# Reshaping an antibody against a winged helix-turn-helix regulator

The starting design is an antibody Fv set against a winged helix-turn-helix transcriptional regulator from Sediminibacterium. Every structure and binding effect described here comes from computation, not experiment.

Target: MVTTNFNSRFIDNPLNCPVTRAMSIIGGKWKPIILNCIGDKQIRFGKLNQIIPSISNKVLSSELKEMENFGLIKRVEYTEMPPRVEYSLTTAGKTLLPILHELASWGNTNTAKKIIKEFA

Starting design: VH: EVQLVESGGGLIQPGGSLRLSCSASEFEIRYYWMTWVRQAPGKGLEWVSIIYGLGATFYADSVKGRFSISRDDSRNTLYLQMNSLRAEDTAVYYCARVGYFFFSGQGDFAIDIWGQGTMVTVSS VL: QSALTQPPSASGSPGQSVTISCTGTRSYDIRDKPVSWYQQHPGKAPKLIISENSYRPSGVPARFSGSKSGNRASLTVSGLQTEDEADYYCSSYDNSLHRFVFGTGTKVTVL

Numbering runs sequentially along each chain, not by an antibody scheme. Antibody residues carry a VH or VL label; unlabelled residues belong to the target.

VH Tyr31, Trp33, Tyr52, Leu54, Tyr100 and Phe109 line a helical stretch of the target from Lys94 to Ser105. VH Phe102 and Phe103 reach a patch around Ile33, Cys37 and Ile51, while VH Tyr32 and Arg97 hold Asp40 in a loop. VL Asn95 and Asp32 meet Ser105, Asn108 and Lys113. This is our first working design.

## VH Y100R and G107K

Problem: What do two positive charges do in CDR-H3?

Solution: They are predicted to diminish binding, and no reliable pose emerges. VH Tyr100 originally packs against Asn36, His101 and Ala104, and the VH Gly107 backbone hydrogen-bonds to Asn108. Losing either the ring or glycine's flexibility could be responsible.

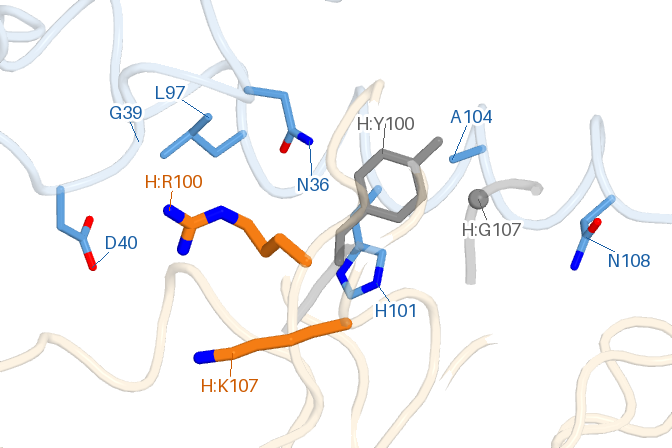
VH Y100R and G107K near Asn36, His101 and Asn108, with old side chains gray, new ones orange and target residues blue. Only one of the repeated predictions is pictured each time, with dashes for its possible hydrogen bonds; the text follows the consensus of the predictions, so the two can differ.

## VH F101M

Problem: Does a flexible methionine differ from this CDR-H3 ring?

Solution: Predicted affinity holds level. Neither side chain touches the target steadily, although VH Tyr32 loses its bond to Asp40 and VH Phe102 leaves Asn36 and Cys37. The mutation is not kept.

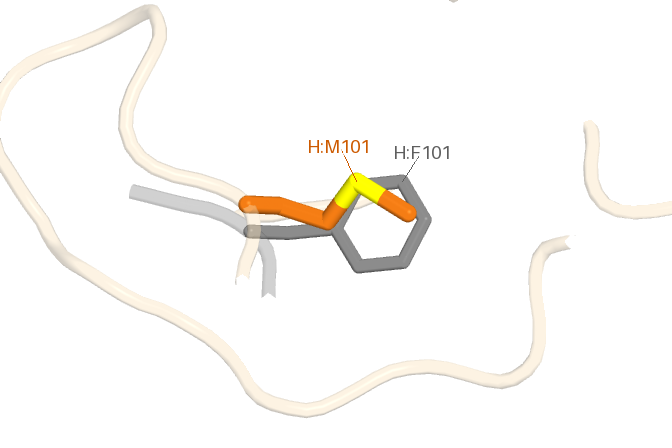
VH F101M, with no target residue close enough to draw.

## VH Y52F

Problem: What happens when this CDR-H2 tyrosine loses its hydroxyl?

Solution: The variant is a poorer predicted binder, with no trustworthy pose. VH Tyr52 rests against Glu102, so a polar tip may suit that acidic neighbour better than a bare ring.

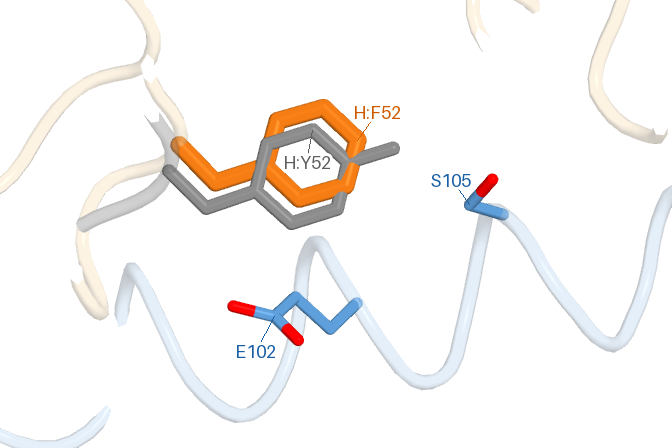
VH Y52F beside Glu102 and Ser105.

## VH D108E and VL Y93W

Problem: How do larger side chains fare at two glancing contacts?

Solution: The modelled interaction gets weaker, and the pose becomes uncertain. VH Asp108 only brushes Asn108, as VL Tyr93 does Ser105. Crowding is possible, but neither mutation is tested alone.

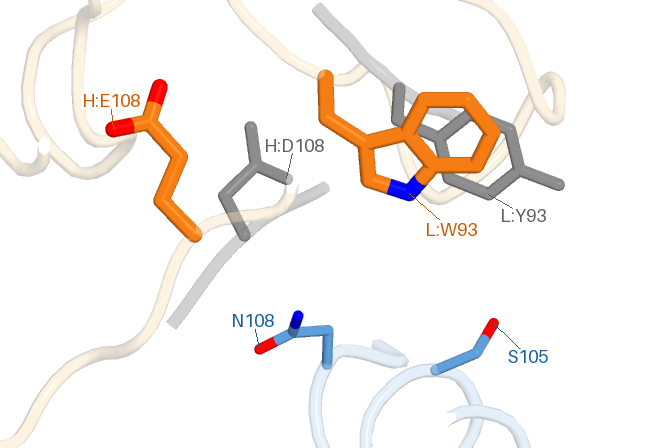
VH D108E and VL Y93W near Ser105 and Asn108.

## VH Y32W

Problem: What does a broader ring do in CDR-H1?

Solution: Predicted binding is about the same. VH Trp32 trades tyrosine's hydrogen bond to Asp40 for packing against Asp40 and His101, while VH Phe102 slips off Asn36 and Cys37. The tyrosine stays.

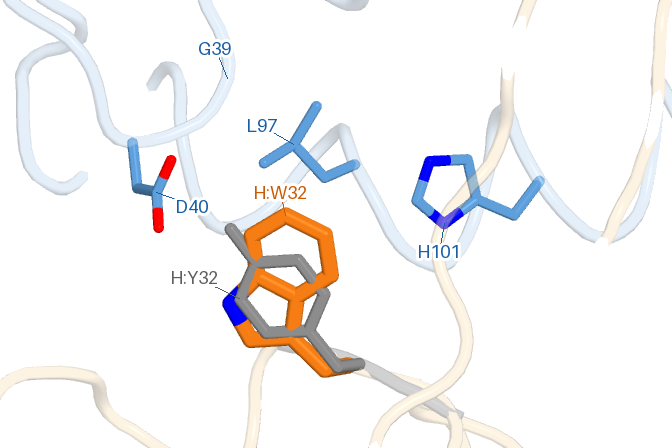
VH Y32W near Asp40 and His101.

## VH D108N and VL P34Y

Problem: What follows from an amide in CDR-H3 and a tyrosine in CDR-L1?

Solution: Predicted affinity hardly moves. VH Asn108 turns a faint touch on the target's Asn108 into a hydrogen bond. VL Tyr34 grazes Asn108 and Lys113, where proline had no steady contact. Extra contacts need not add strength, and neither mutation is kept.

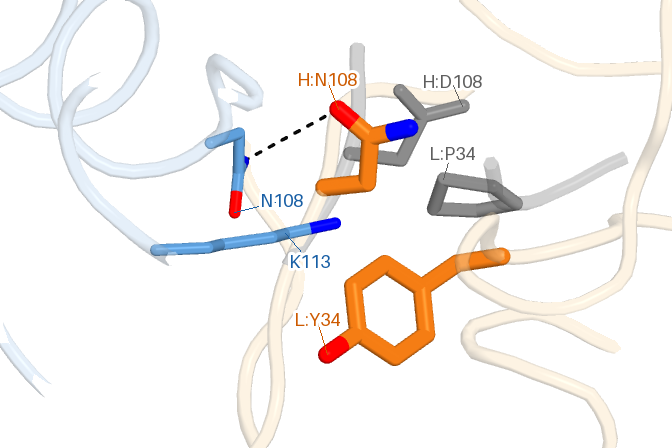
VH D108N and VL P34Y near Asn108 and Lys113.

## VH R30Q and Y52R

Problem: What if CDR-H1 loses an arginine and CDR-H2 gains one?

Solution: This is predicted to boost binding. VH Arg52 forms a salt bridge with Glu102, where tyrosine only packed. VH Gln30 skims Pro98, replacing an arginine without a steady partner. VH Glu28 also pairs with Lys94, though hydrogen bonds from VH Tyr32 and Gly107 disappear. Charge pairing plausibly explains the gain, and both mutations enter the working design.

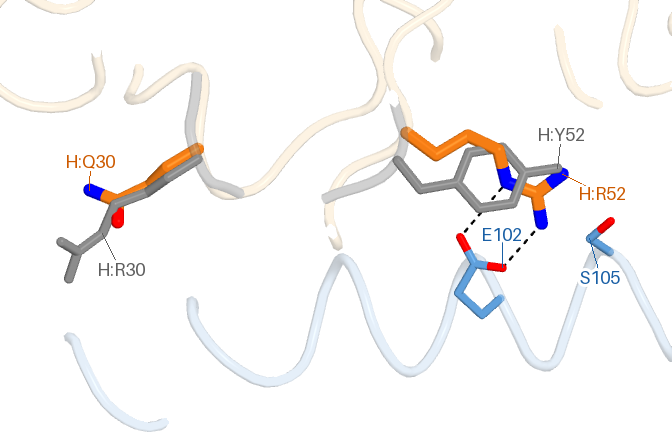
VH Y52R and R30Q, with Glu102 and Ser105.

## VH Q30R and F101M

Problem: What does restoring the CDR-H1 arginine do alongside the CDR-H3 methionine?

Solution: The modelled interaction is essentially unchanged. Either residue at VH 30 only skims Pro98, and VH 101 stays clear of the target. This suggests that VH Y52R supplied the preceding gain. The working design stands.

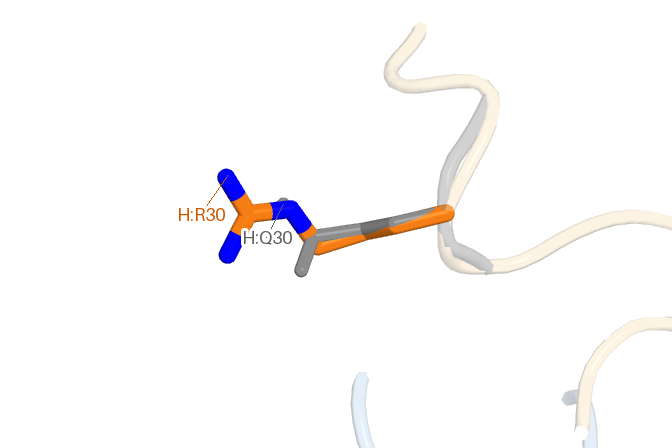
VH Q30R, with no target residue near enough to show.

## VH G53S and R97K

Problem: How does a serine in CDR-H2 combine with a lysine at the base of CDR-H3?

Solution: Predicted affinity falls. VH Ser53 packs against Pro98, which glycine scarcely reached, but VH Lys97 loses arginine's salt bridge to Asp40. Positive charge alone may not replace arginine's reach and forked tip, although the serine could also be costly: neighbouring VH Leu54 leaves Ile99.

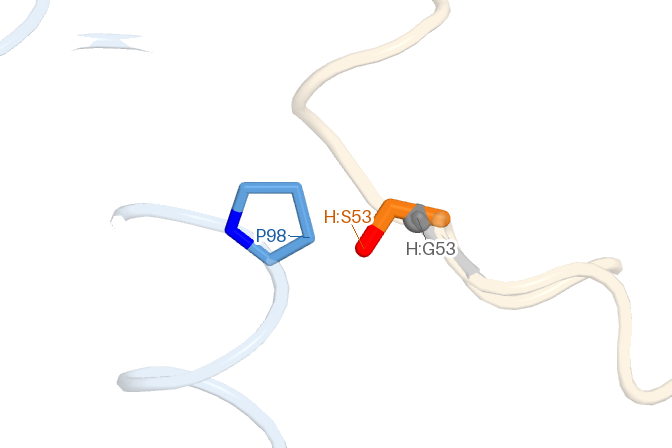
VH G53S beside Pro98.

## VH W33R

Problem: What happens when arginine replaces this CDR-H1 tryptophan?

Solution: The modelled interaction gets stronger. VH Trp33 packs against His101 and Ser105. Arginine keeps the His101 packing, hydrogen-bonds to that residue's backbone and to Ser105, and adds another salt bridge to Glu102. Its long stem and charged tip appear well matched to this polar helix face. The mutation joins the working design.

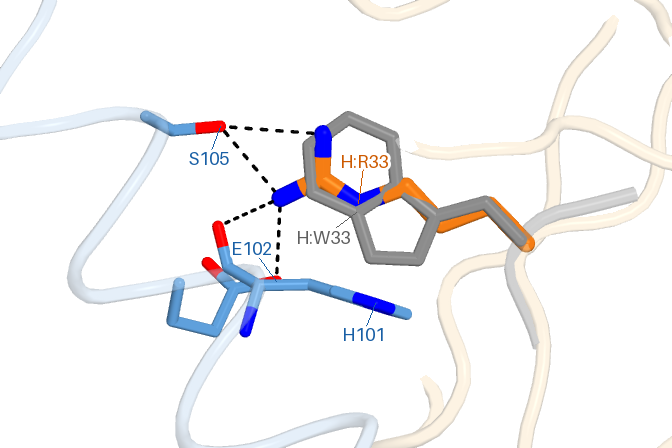
VH W33R with His101, Glu102 and Ser105.

## VH R97Y and VL D32K

Problem: What do a ring at the CDR-H3 base and a charge reversal in CDR-L1 bring?

Solution: They make a poorer predicted binder. VH Tyr97 gives up the Asp40 salt bridge and finds no steady replacement. VL Lys32 keeps the backbone hydrogen bond to Lys113 but brings like charges together. Either could hurt, though both variants lacking VH Arg97 fare worse.

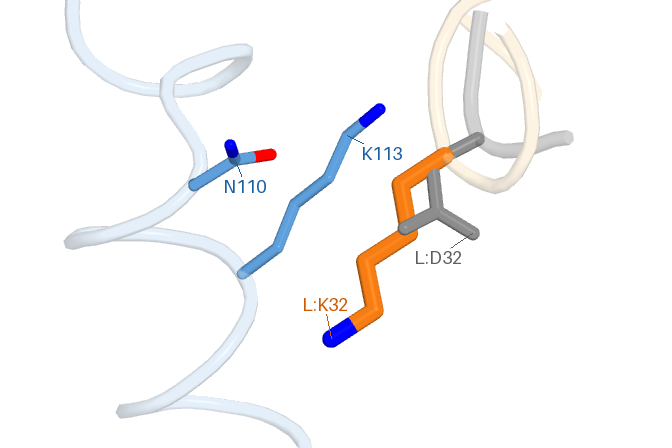
VL D32K near Asn110 and Lys113.

## VH Y31R and F109Y

Problem: How do more polar residues behave at two aromatic contacts?

Solution: Predicted affinity falls sharply, leaving no dependable pose. VH Tyr31 normally lies on Lys94, Thr95 and Pro98, and VH Phe109 on His101, Ala104 and Ser105. Arginine might repel Lys94, or the added hydroxyl might not fit; this pair cannot tell us which.

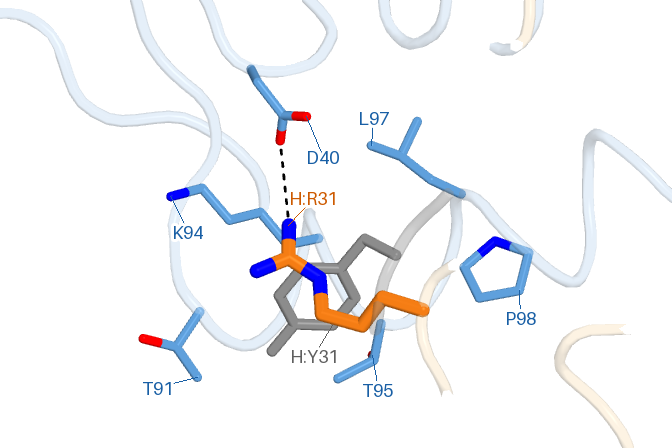
VH Y31R near Lys94, Thr95 and Pro98.

## VH F27N and F109P

Problem: What if two phenylalanines become asparagine and proline?

Solution: The modelled interaction gets much weaker. VH Asn27 loses the ring's packing on Asp40, and VH Pro109 loses that on His101, Ala104 and Ser105. Proline may also distort CDR-H3. Both variants altering VH Phe109 suffer badly, though each carries a second mutation.

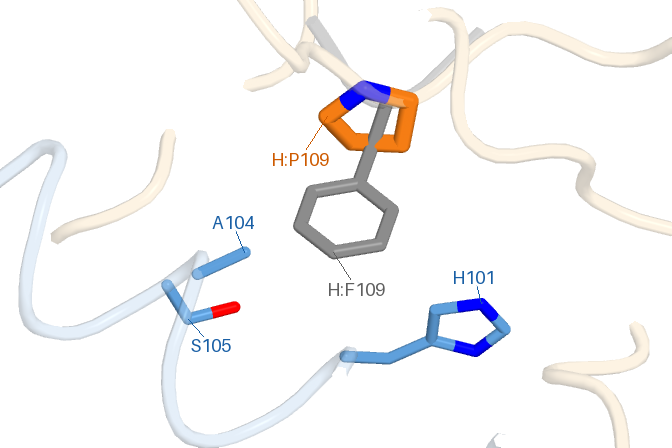
VH F109P beside His101, Ala104 and Ser105.

## VH F102V

Problem: What does a smaller hydrophobic residue do in CDR-H3?

Solution: Predicted binding stays level. VH Phe102 packs against Ile33, Asn36 and Cys37, whereas valine only grazes Ile33 and Cys37. The ring seems dispensable, but the working design is unchanged.

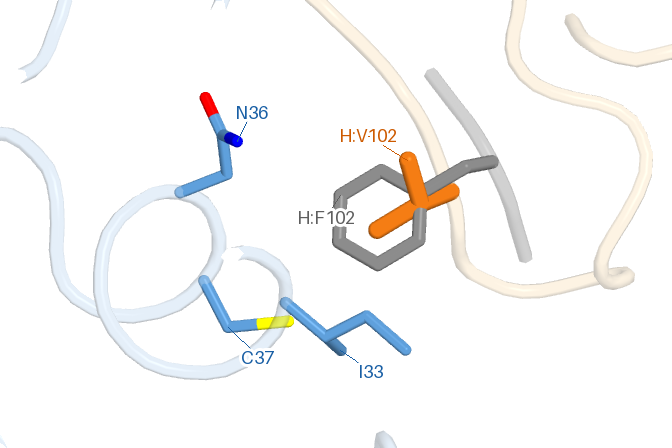
VH F102V near Ile33, Asn36 and Cys37.

## VH F102K and VL Y93F

Problem: How does lysine fare there, with a hydroxyl removed from CDR-L3?

Solution: The pair is predicted to diminish binding. VH Lys102 retains only the Ile33 contact, perhaps placing charge on too greasy a patch. VL Phe93 loses tyrosine's faint touch on Ser105, and VH Phe109 and VL Asn95 stop packing there, so either mutation may contribute.

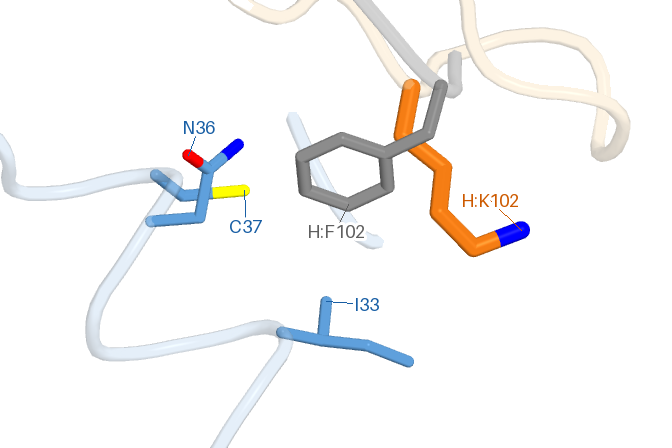
VH F102K near Ile33, Asn36 and Cys37.

## VH F101M and F102V

Problem: What happens when the methionine and valine come together?

Solution: Predicted affinity rises, although each was neutral alone, methionine in an earlier design. VH Met101 still has no steady target contact, and VH Val102 packs only against Ile33. However, VH Phe103 now reaches Cys37, and VL Asn95 adds a hydrogen bond to the Ser105 backbone and packing on Asn108. Removing two adjacent rings may let the loop settle differently. Both mutations enter the working design.

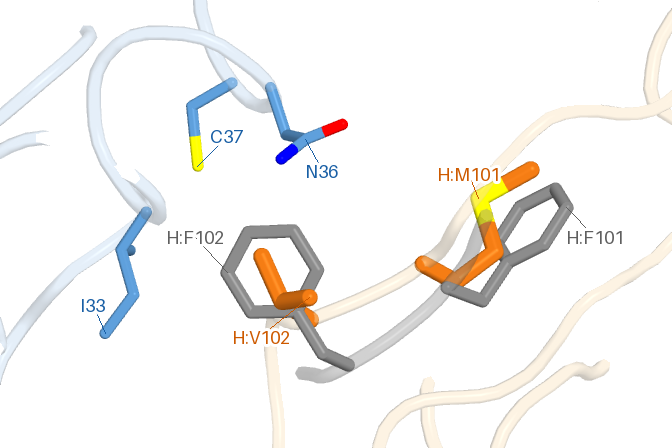
VH F102V and F101M, with Ile33, Asn36 and Cys37.

## VH Y32K and L54V

Problem: What do a lysine in CDR-H1 and a shorter branch in CDR-H2 do?

Solution: The variant is a far poorer predicted binder. VH Tyr32 now hydrogen-bonds to the Asp40 backbone, while lysine hardly reaches that residue despite its opposite charge. VH Val54 keeps leucine's Pro98 contact but swaps Ile99 for Glu102, probably a worse partner for a hydrophobic group. The two effects cannot be separated.

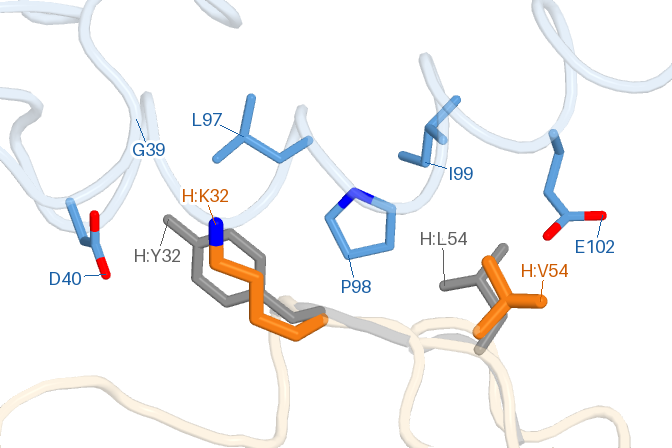
VH L54V and Y32K near Asp40, Pro98, Ile99 and Glu102.

## The resulting design

The best design carries VH R30Q, W33R, Y52R, F101M and F102V. It is a far better predicted binder than the start, with moderate confidence in its modelled interface.

Final design: VH: EVQLVESGGGLIQPGGSLRLSCSASEFEIQYYRMTWVRQAPGKGLEWVSIIRGLGATFYADSVKGRFSISRDDSRNTLYLQMNSLRAEDTAVYYCARVGYMVFSGQGDFAIDIWGQGTMVTVSS VL: QSALTQPPSASGSPGQSVTISCTGTRSYDIRDKPVSWYQQHPGKAPKLIISENSYRPSGVPARFSGSKSGNRASLTVSGLQTEDEADYYCSSYDNSLHRFVFGTGTKVTVL

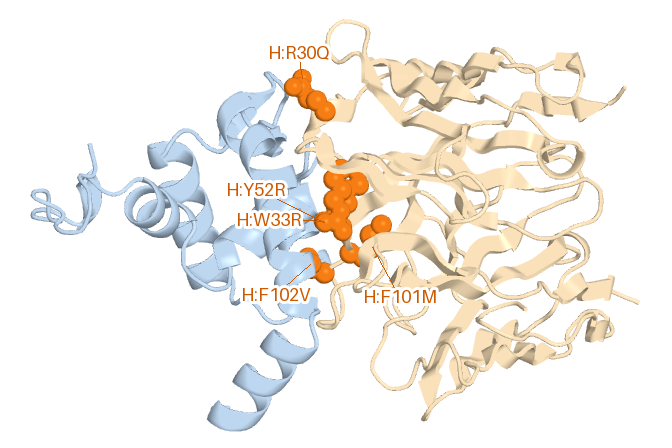
The final complex, with the target pale blue, the binder pale orange and side chains that differ from the start as orange spheres.

## What this target wants

The predictions favor arginines at VH 33 and 52 facing Glu102, the former also bonding to His101 and Ser105. They favor keeping VH Arg97 paired with Asp40, with an aromatic residue at VH 32 nearby. VH Glu28 complements Lys94, and polar VL Asn95 serves Ser105 and Asn108.

Packing along the helix comes from VH Tyr31 and Leu54 around Pro98, and VH Tyr100 and Phe109 on His101 and Ala104. At the Ile33, Cys37 and Ile51 patch, the models prefer VH Phe103 beside a small hydrophobic VH Val102, provided VH Met101 accompanies it.

The predictions discourage a bare phenyl ring at VH 52, replacing VH Arg97 or Phe109, and putting positive charge at VH 31, 32, 100 or 102. Apart from the first, these cautions rest on paired mutations. Positive charge appears most useful where it actually reaches an acidic partner.